Mutating a nanobody against a Bacillaceae DUF1885 protein

The nanobody covers a mostly helical surface of its target, a DUF1885 domain-containing protein from Bacillaceae. This surface mixes tyrosines and small polar residues with several lysines, whose charged tips sit on hydrocarbon stems that can also make nonpolar contacts.

Target sequence: MSLRSYIRLQNQTISIEEVQKMIDDYRQSVQKTGKQLDYSYEEKAFPYSIFTPENQGSGECLYLSSKDPDYHLIRIGIGEEPIPGMKGDLSPYIEISLERNSTFADKGKANELAKYMAKKKQGDLQLFNGRIMHFHK

Starting nanobody: QVQLVETGGGLVQAGGSLRLSCATSGFDLDDYNLGWYRQAPGKERELVASILAFGSPIYADSVKGRFTISRDNAKNTISLEMNSLKPDDTAVYYCNIRGVLDPSSTNWGQGTQVTVSS

Modelled complex:
């Protein structure tokens, strides 16, 4: 069973390429904060490599994987869901998933990314515990 | 008007402790990556500790276990508690904020001197 967090985008569109760009922008923002540190700051701040599966089914996704023993895997995908009370209309979302072997440290980094992306898109973030954060304006 | 003002520096013997404080005004700290930096004579400014806007503190290897960064949004302050100080920690310490969505949006304090004698 996996833990899931959602960023609901209302009227915005989203592609997996835009998601990857947001992650790259996050990494650059972190690097500017860590300027003048050695290599270990960057590994502490973002300990993942990003890859895309060769097969692309419905709901394209990215994987964040780590060689650091404290981390393992985060999955980030996109999807659509029915809007309550609106027939036929779908609302896009970003899904952040932890896998069965994901670690507590993965959850911490997943939360960081979810908040960053929700703030950037001014979306509604459903946290892993089900609570909602609103990033308006 | 927006400002960052560091206080708490001074002269201390090796093994001693200091607590630096950065008073901020005109900023919502939740919009920024926060940091303490230092610059020793003849060296480049370096990051000592950071709190990413949505993350946990991260420390330089040379200070980990001895220094603690914290933030208090109610008081608009960023703090650095420094324990087990060494002469190599001697530097001017600066606080910094950097916009999480716009890293070109950055502000520095004027710095506070920390001198650690042997």

All structures and changes in binding described here are computed predictions, not laboratory measurements. Numbering is sequential along each chain and follows no antibody scheme. Each mutant is made from the incumbent, the best nanobody so far.

1. What does L101→F do in CDR3, where the leucine rests against target Y116, K119 and K120? Result: The mutant ranks better and becomes the incumbent. F101 keeps the same partners, and its ring probably fits the tyrosine and lysine stems more fully. The gain comes even though binder N33 and V100 lose hydrogen bonds to target S29.

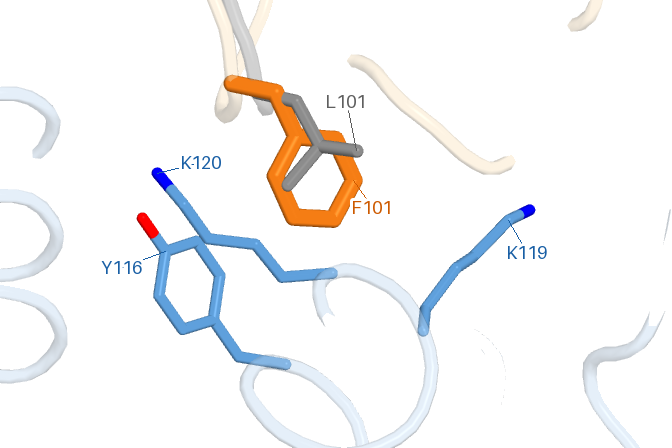
L101→F beside target Y116, K119 and K120, with the old side chain gray, the new one orange and target residues blue. Throughout, dashed lines are the polar contacts of just the one model drawn; only those that persist from model to model count as bonds in the text.

2. CDR3 residue R98 lies against target K32, so how does R98→Y fare? Result: Predicted affinity is far lower. The tyrosine still meets K32 and adds a hydrogen bond to the target S29 backbone, but binder N33 and Y37 lose theirs to target T33. Accommodating the ring may disturb this polar network.

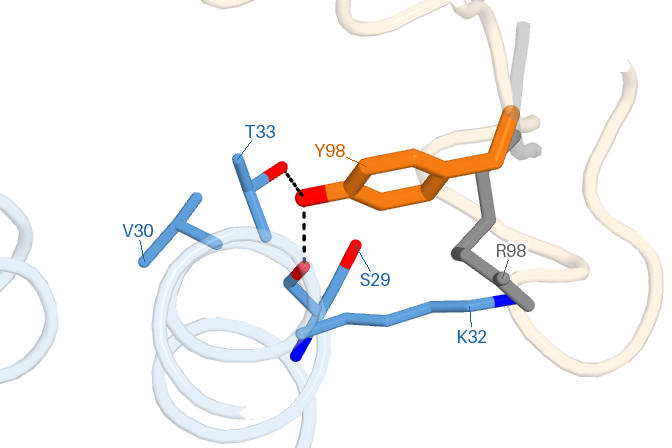
R98→Y with target S29, V30, K32 and T33.

3. What about R98→T, which puts a short side chain in place of the arginine touching target K32? Result: It ranks worse. Threonine only grazes target T33, and binder N33 loses its hold on that residue. The arginine's length may help keep its neighbors seated.

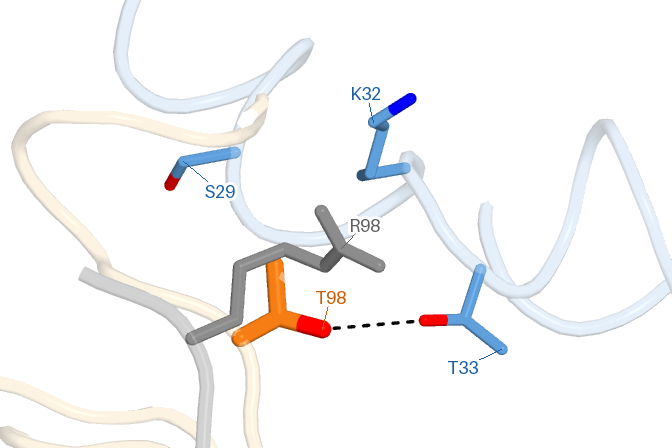
R98→T with target S29, K32 and T33.

4. How does V100→F affect the design, given that this CDR3 valine contacts target Y116? Result: It brings a large predicted loss. The nanobody can no longer be placed reliably, so there are no new contacts to interpret. The site may lack room for a ring.

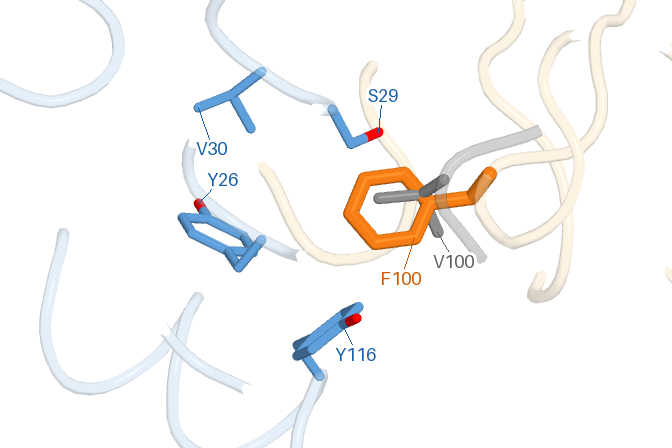
V100→F with target Y26, S29, V30 and Y116.

5. In CDR1, D31 forms a salt bridge with target K119. What follows from D31→L? Result: The mutant is expected to be a much weaker binder. Leucine hardly reaches K119, and binder Y59 and D61 lose their polar links to target K44. Removing the charge pair probably loosens the wider interface.

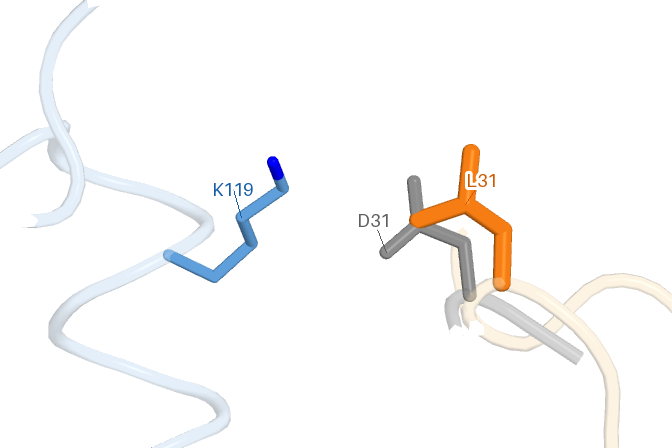
D31→L with target K119.

6. CDR2 residue F54 sits among target E112, K115, Y116 and K119. What does the added hydroxyl of F54→Y do? Result: The mutation is predicted to be deleterious. Tyrosine keeps the other partners but loses K119, suggesting that the ring shifts to accommodate the hydroxyl.

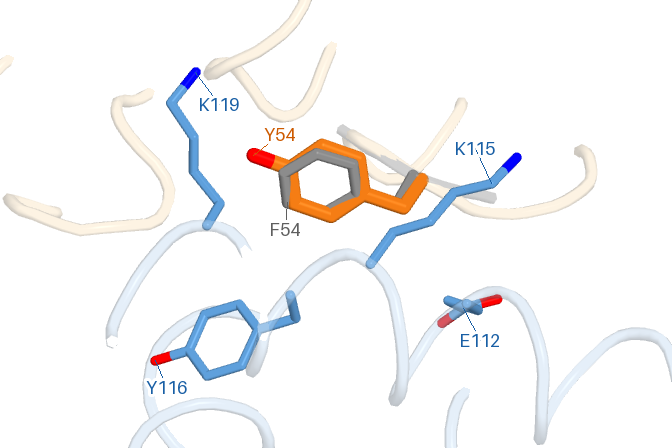
F54→Y with target E112, K115, Y116 and K119.

7. What happens with G55→E, at a CDR2 glycine that just brushes target E112? Result: The mutant ranks far worse, and no dependable binding arrangement emerges. Glutamate might be repelled by E112, or the loop might need glycine's small size and backbone freedom.

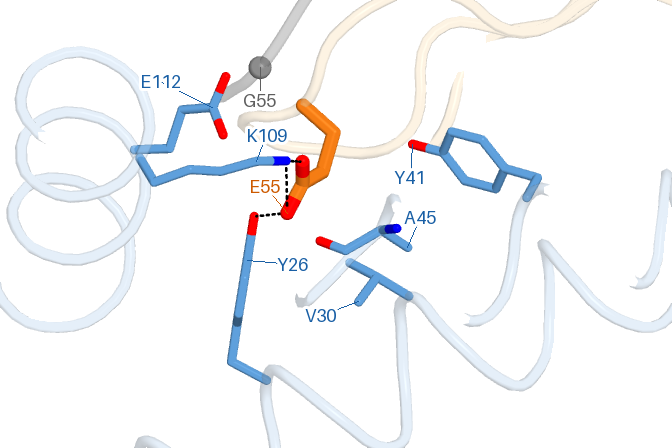
G55→E with target Y26, V30, Y41, A45, K109 and E112.

8. L52 in CDR2 makes a nonpolar contact with target V30. How does L52→W compare? Result: Predicted affinity is much lower. The nanobody's position becomes uncertain, perhaps because the bulky indole cannot fit where leucine does.

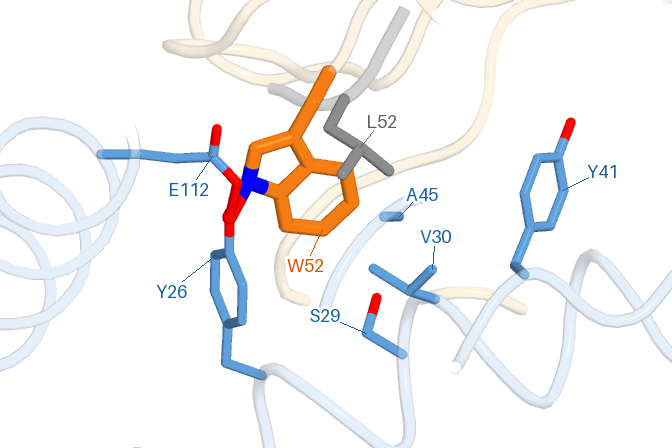
L52→W with target Y26, S29, V30, Y41, A45 and E112.

9. What if F54→M swaps the ring touching target E112, K115, Y116 and K119 for a flexible chain? Result: This is a predicted loss. Methionine retains those partners and adds target Y26, but binder S50 loses target Y41 and binder I58 loses target K44. A rigid ring may position the rest of CDR2 better.

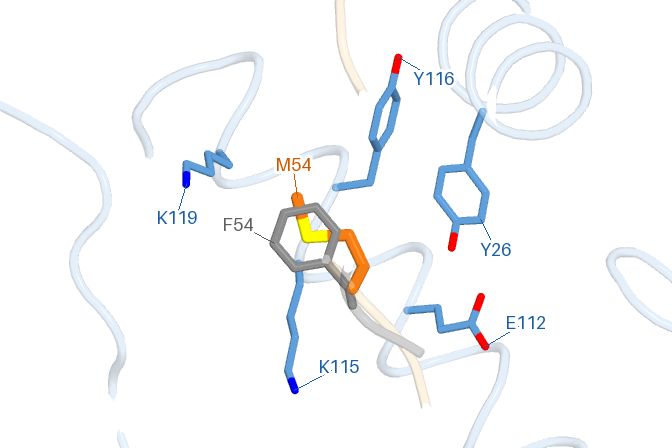
F54→M with target Y26, E112, K115, Y116 and K119.

10. G99 in CDR3 makes no lasting contact with the target. What does G99→N change? Result: Predicted affinity is higher, and this mutant, which also carries F101, becomes the incumbent. N99 has no consistent target partner either, but binder N33 regains its hydrogen bond to target S29 and binder L52 now reaches target A45. The benefit seems indirect, possibly from restraining a flexible loop.

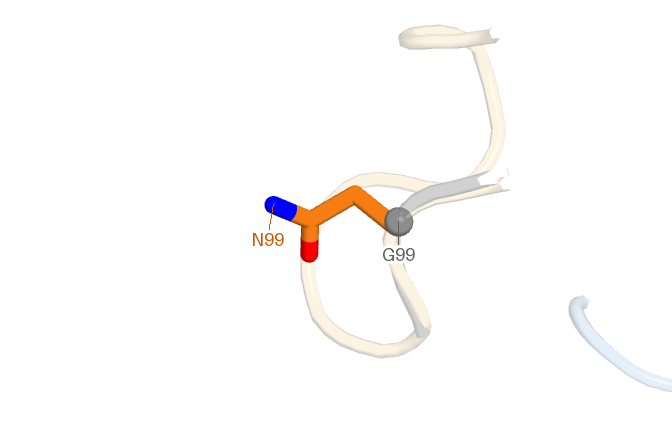
G99→N, with no target residue near enough to draw.

11. T106, also in CDR3, has no regular target partner. What does T106→D change? Result: It is predicted to be strongly deleterious. Aspartate likewise finds no partner, while binder L47 gains contact with target L37 and binder N33 loses its bond to target S29. These contacts do not readily explain so large a drop.

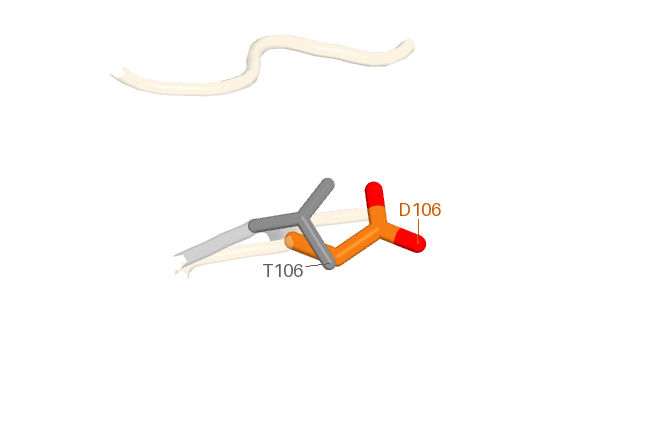
T106→D, with no target residue near enough to draw.

12. How does F54→I fare, replacing the ring against target E112, K115, Y116 and K119 with a branched side chain? Result: It ranks far worse. The nanobody docks differently, with I54 against target K107 and N111. Hydrophobicity alone appears insufficient to preserve the earlier fit.

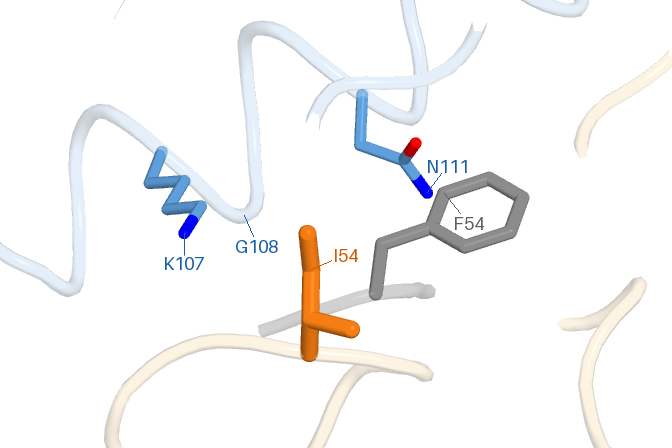
F54→I with target K107, G108 and N111, the old binder laid onto the new pose.

13. What does F54→W do by enlarging the ring that meets target E112, K115, Y116 and K119? Result: A much weaker binder is expected. Tryptophan keeps the other partners but loses E112, and binder N33 again loses its bond to target S29. The larger ring probably cannot settle into the same space.

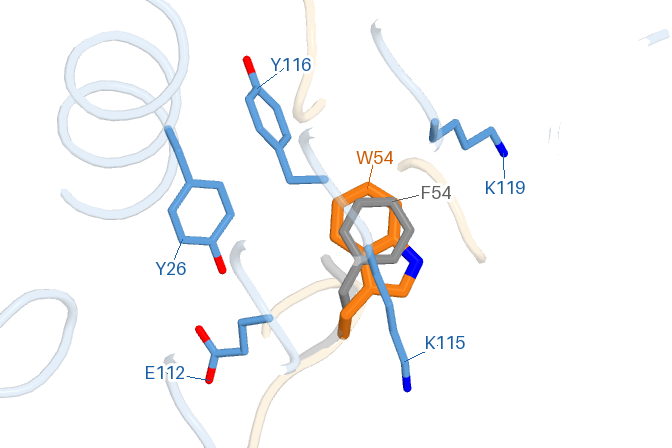
F54→W with target Y26, E112, K115, Y116 and K119.

14. And F54→H, which offers phenylalanine's same target partners a smaller, polar ring? Result: The predicted loss is large. The modelled complex has no trustworthy geometry, possibly because histidine supplies too little nonpolar surface.

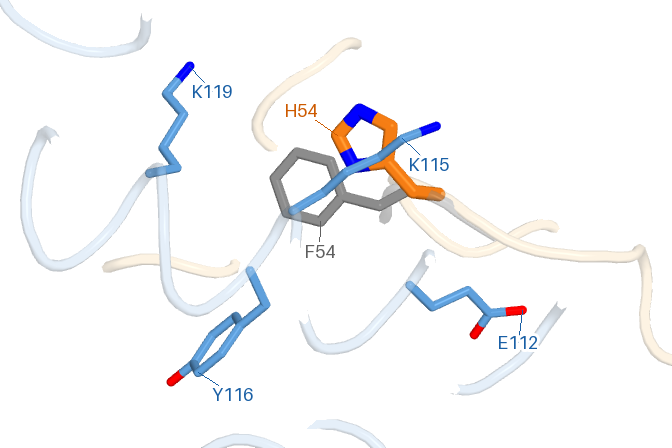
F54→H with target E112, K115, Y116 and K119, the mutant laid onto the earlier design's pose.

15. What comes of F54→Q, putting an amide where the ring contacts target E112, K115, Y116 and K119? Result: The mutant ranks far worse, and its placement is unresolved. Glutamine could in principle hydrogen-bond to these residues, but the patch seems to favor a flat, nonpolar face.

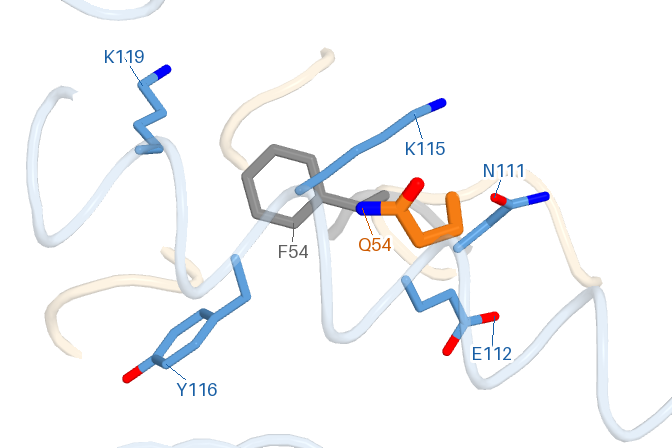
F54→Q with target N111, E112, K115, Y116 and K119.

16. Binder R98 lies alongside target K32, and both are positive. What does the charge reversal R98→E do? Result: Predicted affinity is far lower. Glutamate forms a salt bridge with K32, yet binder N33 and Y37 lose their hydrogen bonds to target T33. Every substitution tried at position 98 disrupts bonding to T33, which suggests that this network outweighs a new charge pair.

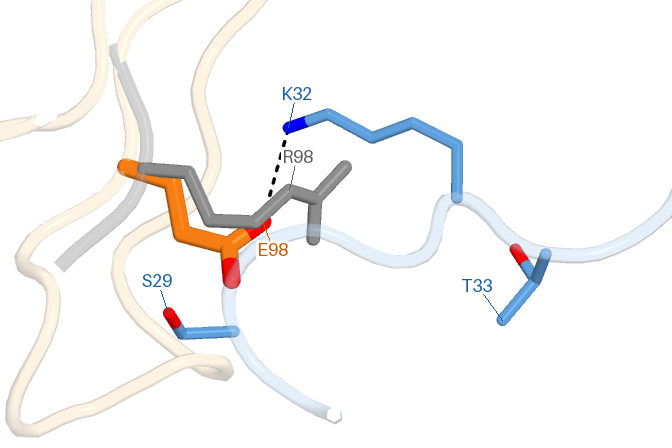
R98→E with target S29, K32 and T33.

The best design overall is L101→F/G99→N. It ranks far better than the starting nanobody, though confidence in its predicted interface is moderate.

Final nanobody: QVQLVETGGGLVQAGGSLRLSCATSGFDLDDYNLGWYRQAPGKERELVASILAFGSPIYADSVKGRFTISRDNAKNTISLEMNSLKPDDTAVYYCNIRNVFDPSSTNWGQGTQVTVSS

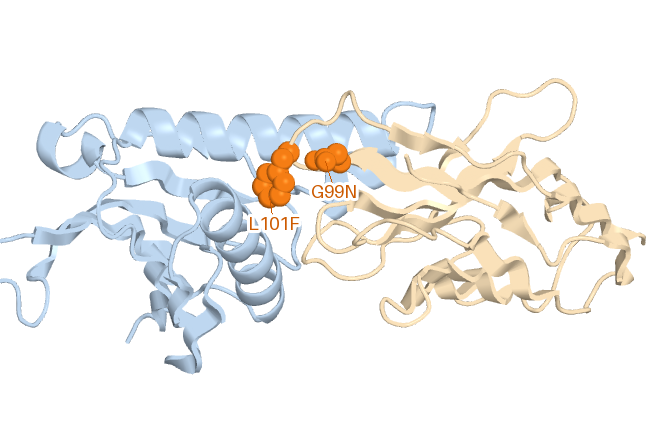
The whole final complex, with the target pale blue, the binder pale orange and the side chains of L101→F/G99→N as orange spheres.

What does this target want from a binder? The predictions favor phenylalanines at binder positions 54 and 101, both against target Y116 and the surrounding lysines. Moderately sized aliphatic residues fill out the interface: binder V100 on target Y116, and binder L52 on target V30 and A45. Asparagine is preferred to glycine at binder position 99, apparently through an indirect effect.

Among polar contacts, the predictions favor an acidic binder D31 paired with target K119, and a long R98 beside target K32 that leaves binder N33 and Y37 bonded to target T33. Binder S50, I58, Y59 and D61 cover target Y41 and K44, although their own preferences are untested.

The changes to avoid, on these predictions, are large rings at binder positions 52 and 100, acidic residues at 55 and 106, loss of the charge at 31, and any of the tested replacements for F54 or R98. A new local contact appears to be a poor trade when it costs hydrogen bonds to target T33 or Y41.